Mutating a nanobody against dihydrolipoamide acyltransferase

The target is dihydrolipoamide acyltransferase from an Acidimicrobiaceae bacterium.

Target sequence: MTYEVIMPKTGMYEGSVTLTEWLVEDGGEVVAGEPLFVMESDKVEMEIEAEFSGRVHQEAEPGLEAPIGTRIGVIVETP

Starting nanobody, numbered sequentially rather than by an antibody scheme: EVQLVESGGGLVQAGGSLRLSCVASGITISNLLMAWYRQPPGNERDWVATIFRSRISYADSVKGRFTVSRDNAKNTLYLQMNSLEPEDTATYYCWDILADIWGQGTLVTVSS

Predicted complex (target, then binder):
């Protein structure tokens, strides 16, 4: 199973968000509920947790400013 | 119809080198999230490497020995395998991750 990693909406704010840091290396594994990345939304940095366990493949570099909902990577569930 | 076709596998002695190719048709691979996986005999498919645009990542077991590259003019993904070990024996697959399309695989056998 392959799951998209997006920069989520986190309240009423609907502007652009910035990916500030990946907390799991590209090609690294993550367990659901663990911190996956940090984003800045409306001047507030927040940790976003992985929704699924698997291998993380990054598609964006830290510093990316993009709309809410932008895909920044995927998680590939290992069998 | 989208197809991925791997080639370049064969029998090689430990310490040797091979280059695998994955030729894509029906889709342009230049910006796709693609991967190499391998399936050792009697085991599950294991991650080898992933490429997205200029970003490339490798499994620890192959770092420094394997190199992924892409030739956009030939719509082909490559896996250069150096310093091969018997543990590298497997059927190698390329994968279009988001489309969930696999190639048929190419067998690499590394003899001691």
């Amino acid at each position: 199973m392959t799951y998209e990693v997006i920069m989520p909406k986190t309240g009423m704010y609907e502007g652009s968000v910035t990916l500030t840091e990946w907390l799991v290396e590209d090609g690294g594994e993550v367990v659901a509920g663990e911190p996956l990345f940090v984003m800045e939304s409306d001047k507030v940095e927040m940790e976003i947790e992985a929704e699924f366990s698997g291998r993380v493949h990054q598609e964006a570099e830290p510093g990316l400013e993009a709309p809410i909902g932008t895909r920044i990577g995927v998680i590939v569930e290992t069998p | 119809e989208v197809q991925l076709v791997e080639s370049g596998g064969g029998l090689v002695q430990a310490g040797g080198s091979l280059r695998l190719s994955c030729v894509a048709s029906g889709i342009t691979i230049s910006n796709l999230l693609m991967a190499w996986y391998r399936q050792p005999p009697g085991n599950e498919r294991d991650w080898v490497a992933t490429i997205f645009r200029s970003r490339i990542s490798y499994a620890d077991s192959v770092k420094g020995r394997f190199t992924v590259s892409r030739d956009n003019a030939k719509n082909t993904l490559y896996l250069q395998m150096n310093s091969l070990e018997p543990e590298d024996t497997a059927t190698y697959y390329c994968w279009d991750i988001l489309a969930d399309i696999w190639g048929q695989g190419t067998l690499v056998t590394v003899s001691s």

Every structure and outcome here is a computed prediction, and none has been measured in an experiment.

Q: In round 1, where does F52I/I97F/L98Y stand relative to the starting design, our first reference?

A: Far behind in predicted binding, so the reference stays. Binder Phe52 originally rests against target Glu59 and binder Ile97 against target Thr2, while binder Leu98 only grazes the surface. The variant cannot be placed on the target with confidence. Adjacent aromatic rings may crowd the CDR3 loop, but losing the ring at 52 could matter too.

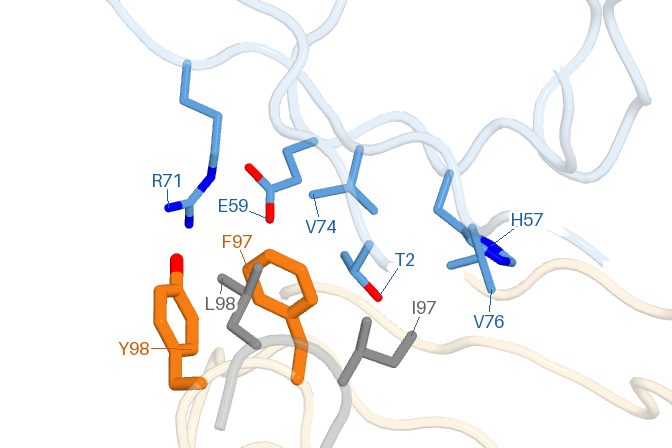
I97F/L98Y laid onto the earlier pose near target Thr2, Arg71 and Val74, with old side chains gray, new ones orange and target residues blue. Dashes in these pictures mark polar contacts in a single prediction; some don't hold up in repeat predictions, and the text doesn't count them.

Q: What verdict would you give L33I/S57P/L98I in round 2?

A: Unfavourable; predicted binding falls sharply, and no reliable pose emerges. In the reference, binder Leu33 touches target Val74, and binder Ser57 hydrogen-bonds to target Asp26. Proline has no hydroxyl to donate a bond and restricts the backbone, making it a plausible cause, though the isoleucines are not cleared.

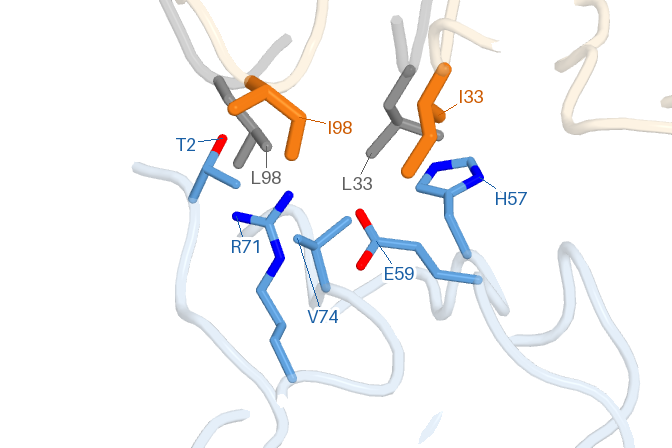
L33I/L98I with target Thr2, His57 and Val74.

Q: Does L33S/F52Y/R55E strengthen the binder's hold in round 3?

A: No, modelled binding gets much weaker. Binder Arg55 forms salt bridges with target Asp26 and Glu61 in the reference, so a glutamate there would probably be repelled. Serine also removes hydrophobic bulk at binder position 33. Without a dependable pose, both explanations remain inferences.

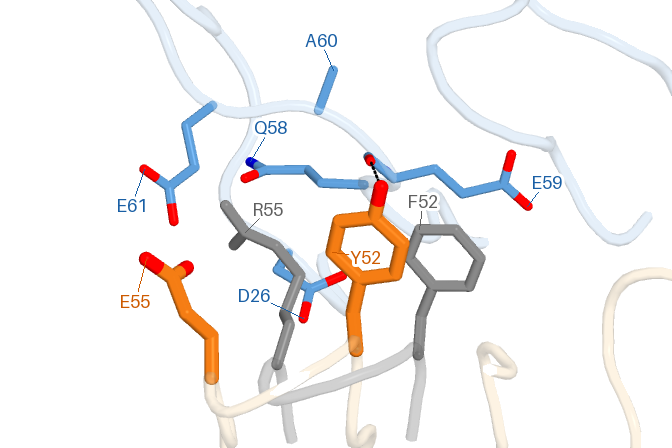
F52Y/R55E with target Asp26, Glu59 and Glu61.

Q: Where does L98H/A99S stand against the reference in round 4?

A: Far ahead in predicted binding, and it becomes the reference. Binder Leu98 only brushed the target and Ala99 had no lasting contact; neither replacement makes a steady one. The pose shifts, however. In the binder's framework, Tyr37 now lies against target His57 and hydrogen-bonds to it, and Asp46 gains a salt bridge with target Arg55. Binder Leu33, Trp47 and Arg55 give up interactions with target Val74, His57 and Gln58, respectively. A more polar CDR3 may help indirectly by reseating the nanobody, but neither mutation can be credited alone.

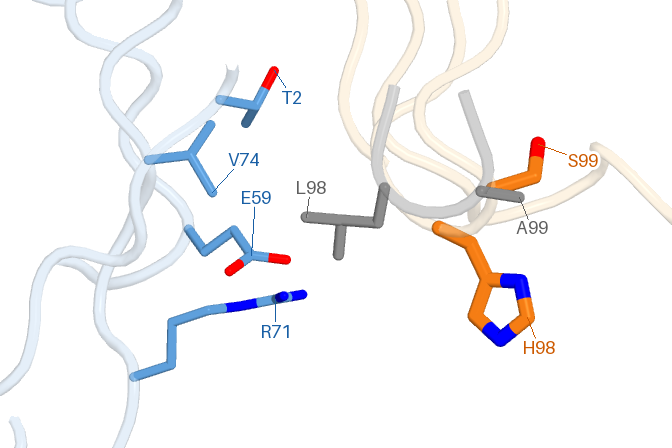
L98H/A99S with target Thr2, Glu59, Arg71 and Val74.

Q: What is your verdict on A35V/S57A in round 5?

A: Unfavourable; computed binding drops steeply, with no trustworthy pose. Binder Ala35 just reaches target His57, and there may be little room for valine. Alanine at binder position 57 lacks the hydroxyl that suits serine to bonding with target Asp26. Either change could be responsible.

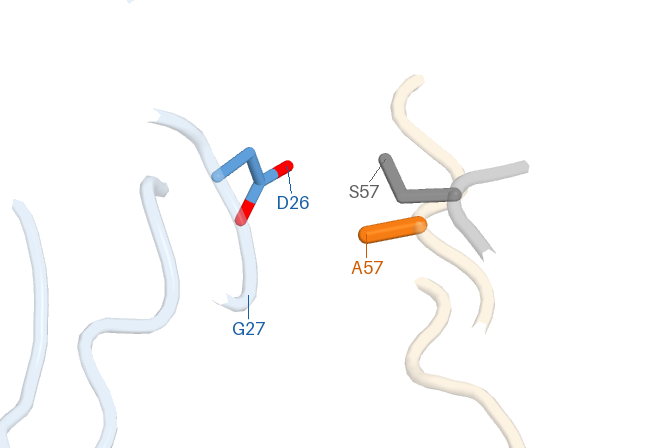
S57A with target Asp26 and Gly27.

Q: Does I56E/H98N tighten the binder's grip in round 6?

A: No, predicted binding stays roughly where it was, and the reference is kept. Binder Asn98 makes a hydrogen bond to target Arg71 that histidine did not, while binder position 56 has no steady contact before or after. Binder Tyr37 gains packing on target Val76 and binder Ile97 on target Arg71, but binder Ser57 loses its packing on target Asp26. Added contacts need not bring a predicted gain.

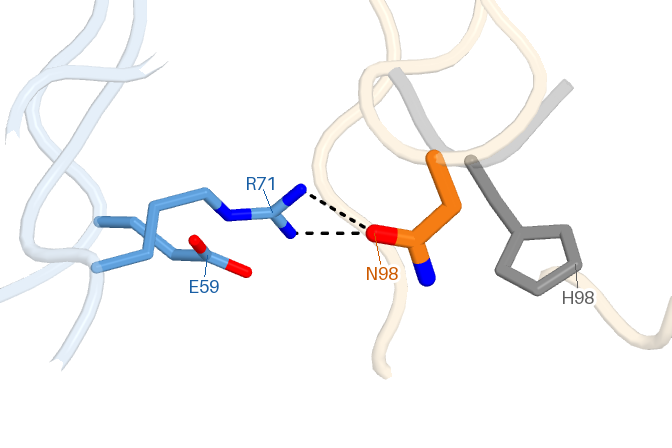
H98N with target Glu59 and Arg71.

Q: Where would you place R53G/I56E/H98N relative to the reference in round 7?

A: Ahead in predicted binding, and all three mutations carry forward in the new reference. The contact changes repeat those of round 6, including the bond from binder Asn98 to target Arg71. The variants differ only by R53G, so that mutation makes the difference in this background. Contacts do not explain why, since neither arginine nor glycine there steadily touches the target. Glycine may let CDR2 adopt a more comfortable backbone shape.

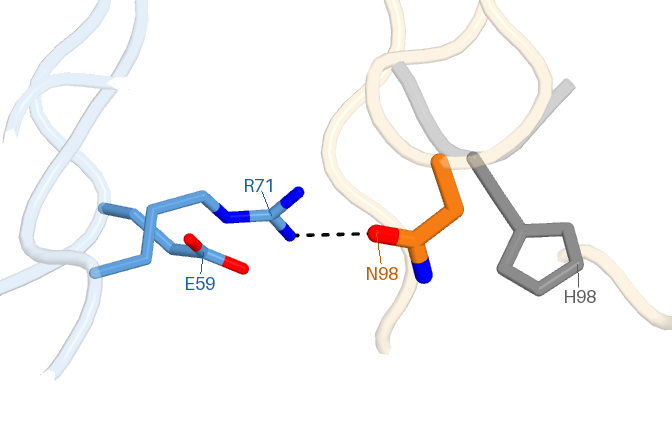
H98N beside target Glu59 and Arg71.

Q: What verdict does A35Q/R55K/I97V earn in round 8?

A: Unfavourable; expected binding is far lower, and the pose is uncertain. In the reference, binder Arg55 pairs with target Asp26 and hydrogen-bonds to the backbone of target Gln58, while binder Ile97 lies against target Glu59, Arg71 and Val74. Lysine keeps the charge but lacks arginine's broad bonding group, valine shortens the reach, and glutamine may crowd target His57.

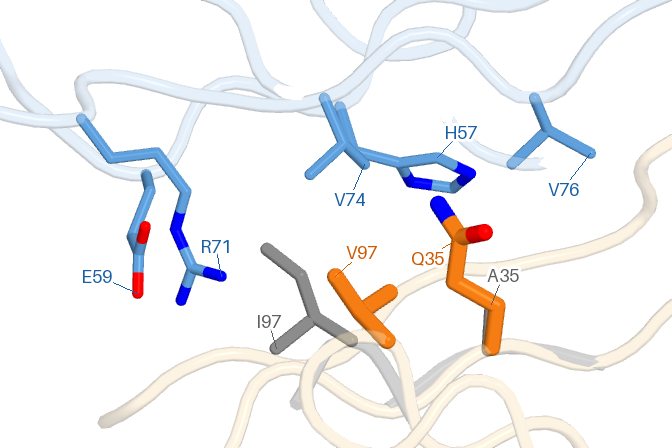
A35Q/I97V laid onto the earlier pose, with target His57, Arg71 and Val74.

Q: Does L33P/R55P/I97F strengthen binding in round 9?

A: No, it is predicted to be much weaker, and no convincing complex forms. Binder Leu33 sits against target His57 in the current reference. The prolines replace that leucine and the arginine that pairs with target Asp26, and may also distort CDR1 and CDR2. Phenylalanine could be too bulky for the space binder Ile97 fills.

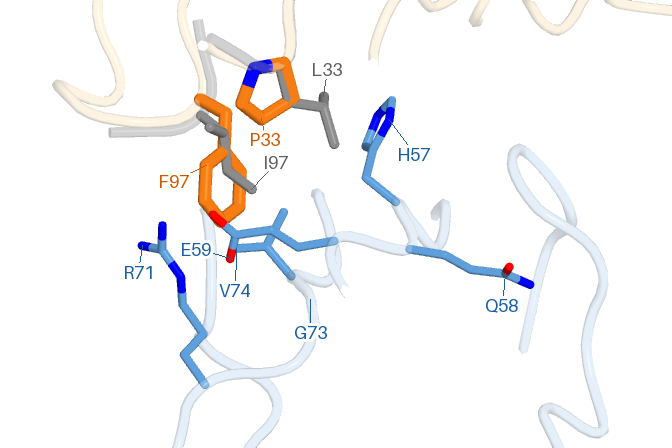
L33P/I97F laid onto the earlier pose, with target His57, Glu59 and Val74.

Q: How does L33Y/R55Y compare with the reference in round 10?

A: It falls far behind in the prediction and has no reliable placement. Tyrosine at binder position 55 cannot supply a positive charge for target Asp26. At binder position 33, its ring may not fit where leucine meets target His57.

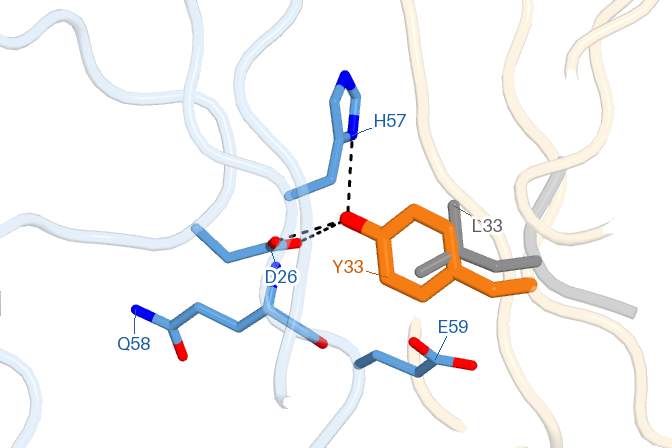
L33Y with target His57, Gln58 and Glu59.

Q: How would you judge F52W/R55S/S57V in round 11?

A: Unfavourable; modelled binding goes down a long way. Binder Trp52 leans on target Glu59 as phenylalanine did. Binder Ser55, however, loses arginine's links to target Asp26 and Gln58, and binder Val57 touches Asp26 without serine's hydrogen bond. Leaving that carboxylate beside a hydrophobic group, stripped of its polar partners, is a likely cost.

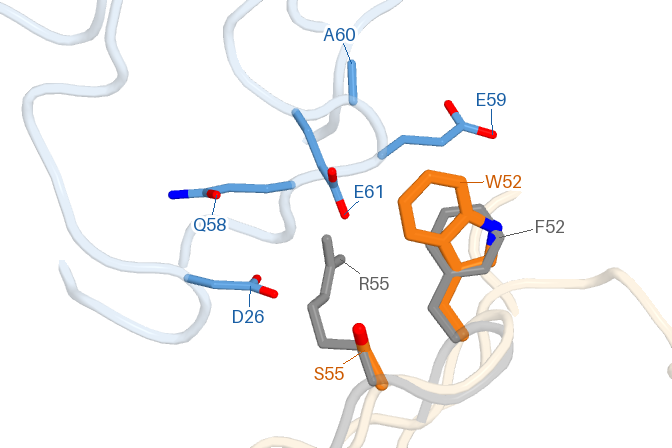
F52W/R55S with target Asp26, Gln58 and Glu59.

Q: Does L33R/F52Y improve the hold on the target in round 12?

A: No, computed binding weakens greatly, leaving no credible pose. Arginine puts a long, charged chain where binder Leu33 meets target His57, and burying it could be costly. Tyrosine adds only a hydroxyl to the ring beside target Glu59, but its effect cannot be separated out.

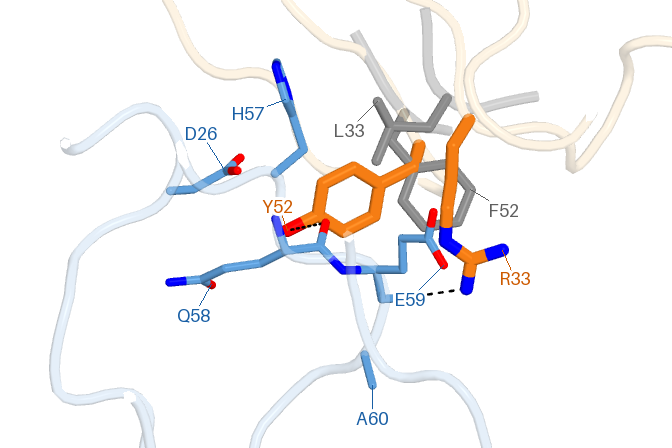
L33R/F52Y with target His57 and Glu59.

Q: Where does L33I/W95Y/I97V stand in round 13?

A: Behind the reference in predicted binding. Binder Trp95 spans target His57, Val74 and Val76, whereas tyrosine reaches only Val76. Binder Val97 keeps target Val74 and picks up His57, but leaves Glu59 and Arg71. Binder Ile33 retains target His57 and adds Glu59. Among other rearrangements, the hydrogen bonds to target Arg71 and Thr2 disappear. The smaller CDR3 side chains probably cover this surface less well.

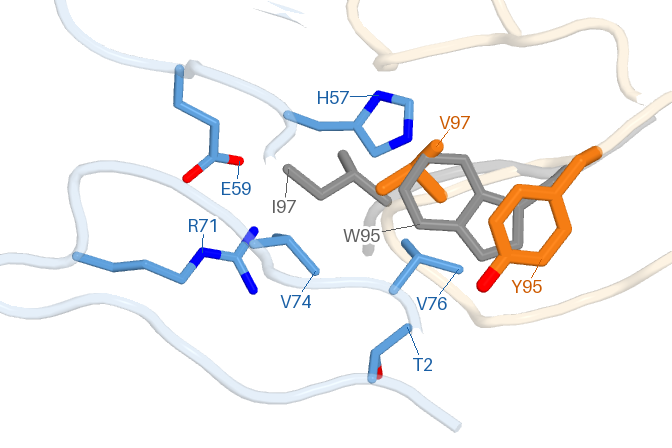
W95Y/I97V with target His57, Arg71, Val74 and Val76.

Q: What verdict would you give L33I/T50V/F52L in round 14?

A: Unfavourable; predicted binding drops heavily, and the variant cannot be docked with confidence. Binder Thr50 hydrogen-bonds to target His57, and valine copies its shape without the hydroxyl. Leucine meanwhile removes the flat ring beside target Glu59. Either loss, or the altered branching at binder position 33, might unsettle the fit.

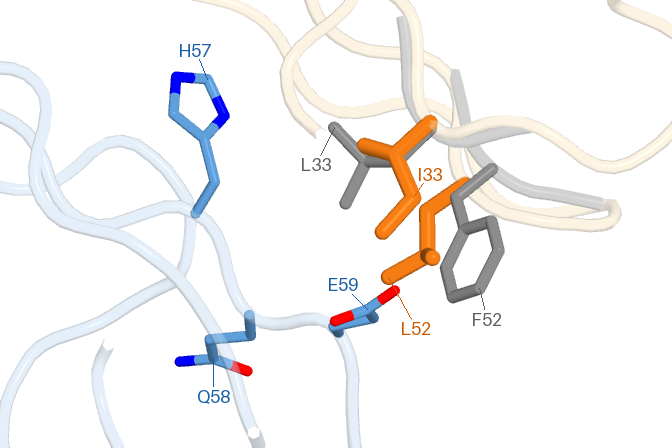
L33I/F52L laid onto the earlier pose, with target His57, Gln58 and Glu59.

Q: Does N98A/S99A strengthen the binder's hold in round 15?

A: No, expected binding gets much weaker. Binder Ala98 only skims target Arg71, where asparagine made a hydrogen bond, and binder position 99 still has no steady contact. Some packing appears elsewhere, but binder Trp95 comes off target His57 and Val74, and binder Tyr37 off target Val76. The lost bond may not be the main cause, since the His98 design did about as well without it in round 6. Together with round 4, this suggests that binder Ser99 supports the loop's shape, though no variant isolates it.

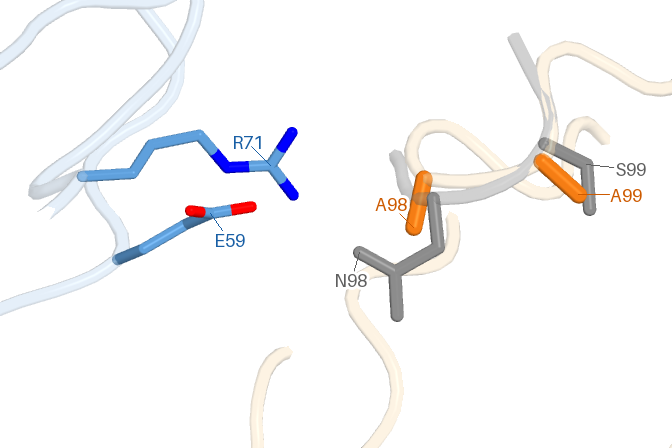
N98A/S99A with target Glu59 and Arg71.

Q: Where does F52G/R55K/D100N land relative to the reference in round 16?

A: Far behind in modelled binding, with no dependable pose. Glycine deletes the side chain resting on target Glu59, and lysine may not reproduce arginine's geometry at target Asp26 and Gln58. Binder Asp100, which touches and hydrogen-bonds to target Thr2, also loses its charge. The share of each is unknown.

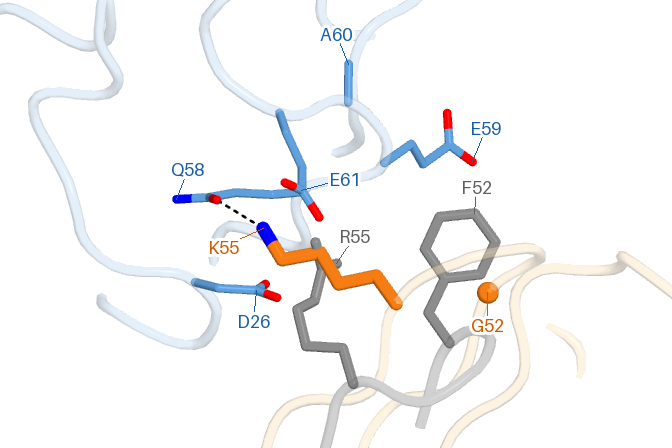
F52G/R55K with target Asp26, Gln58 and Glu59.

Q: What is your verdict on L33F/N98F/D100A in round 17?

A: Unfavourable; predicted binding is far poorer, and the placement is unreliable. Binder Asn98 and Asp100, the polar partners of target Arg71 and Thr2, give way to side chains that cannot hydrogen-bond. A ring at binder position 33 may also crowd target His57.

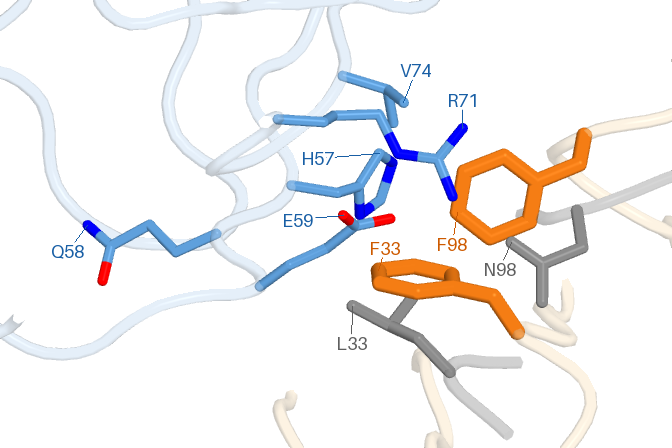
L33F/N98F with target His57, Glu59 and Arg71.

Q: Does I97V/D100N strengthen binding in round 18?

A: No, computed binding gets weaker. Binder Asn100 keeps the hydrogen bond to target Thr2 but not the packing. Binder Val97 retains target Val74 while losing Glu59 and Arg71, and binder Trp95 slips off target Val74. As in round 13, looser CDR3 packing is a reasonable explanation, although valine is never tested alone.

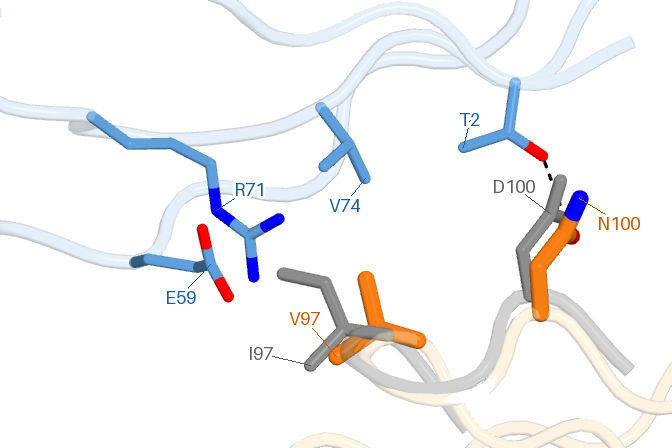
I97V/D100N with target Thr2, Glu59, Arg71 and Val74.

The best design overall is the reference from round 7, which differs from the start by R53G/I56E/L98N/A99S. It is predicted to bind far better than the start, with moderate confidence in its modelled interface.

Final sequence: EVQLVESGGGLVQAGGSLRLSCVASGITISNLLMAWYRQPPGNERDWVATIFGSRESYADSVKGRFTVSRDNAKNTLYLQMNSLEPEDTATYYCWDINSDIWGQGTLVTVSS

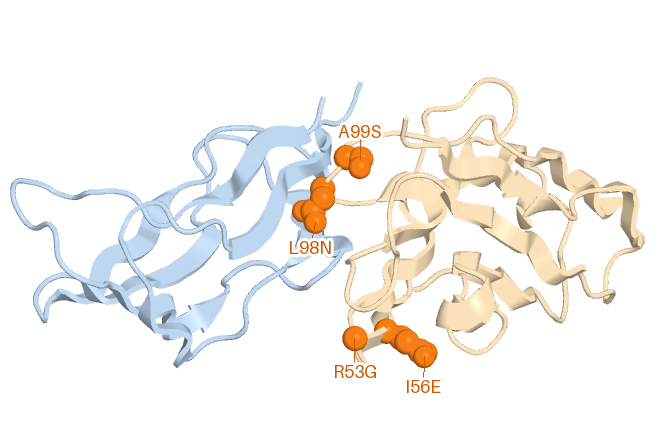
The whole final complex, with the target pale blue, the binder pale orange and the side chains changed by R53G/I56E/L98N/A99S as orange spheres.

The predictions favour a binder that covers target His57, Val74 and Val76 with well-fitted hydrophobic and aromatic side chains, here binder Leu33, Tyr37, Trp95 and Ile97. They also favour hydroxyl-bearing residues at binder positions 37 and 50 to bond with target His57, and binder Phe52 against target Glu59. Target Asp26 appears to want a positive charge and a hydrogen-bond donor, supplied by binder Arg55 and Ser57. Binder Asp46 and Trp47 meet target Arg55, while binder Asn98 and Asp100 give polar partners to target Arg71 and Thr2. Away from direct contact, the predictions favour binder Gly53 and a polar pair at 98 and 99.

Variants tend to fare worse in prediction when they remove the partners of target Asp26, introduce proline into the binding loops, add bulk near target His57, or resize binder Trp95 or Ile97. These mutations all came in combinations, so each warning is an inference rather than a tested rule for a single position.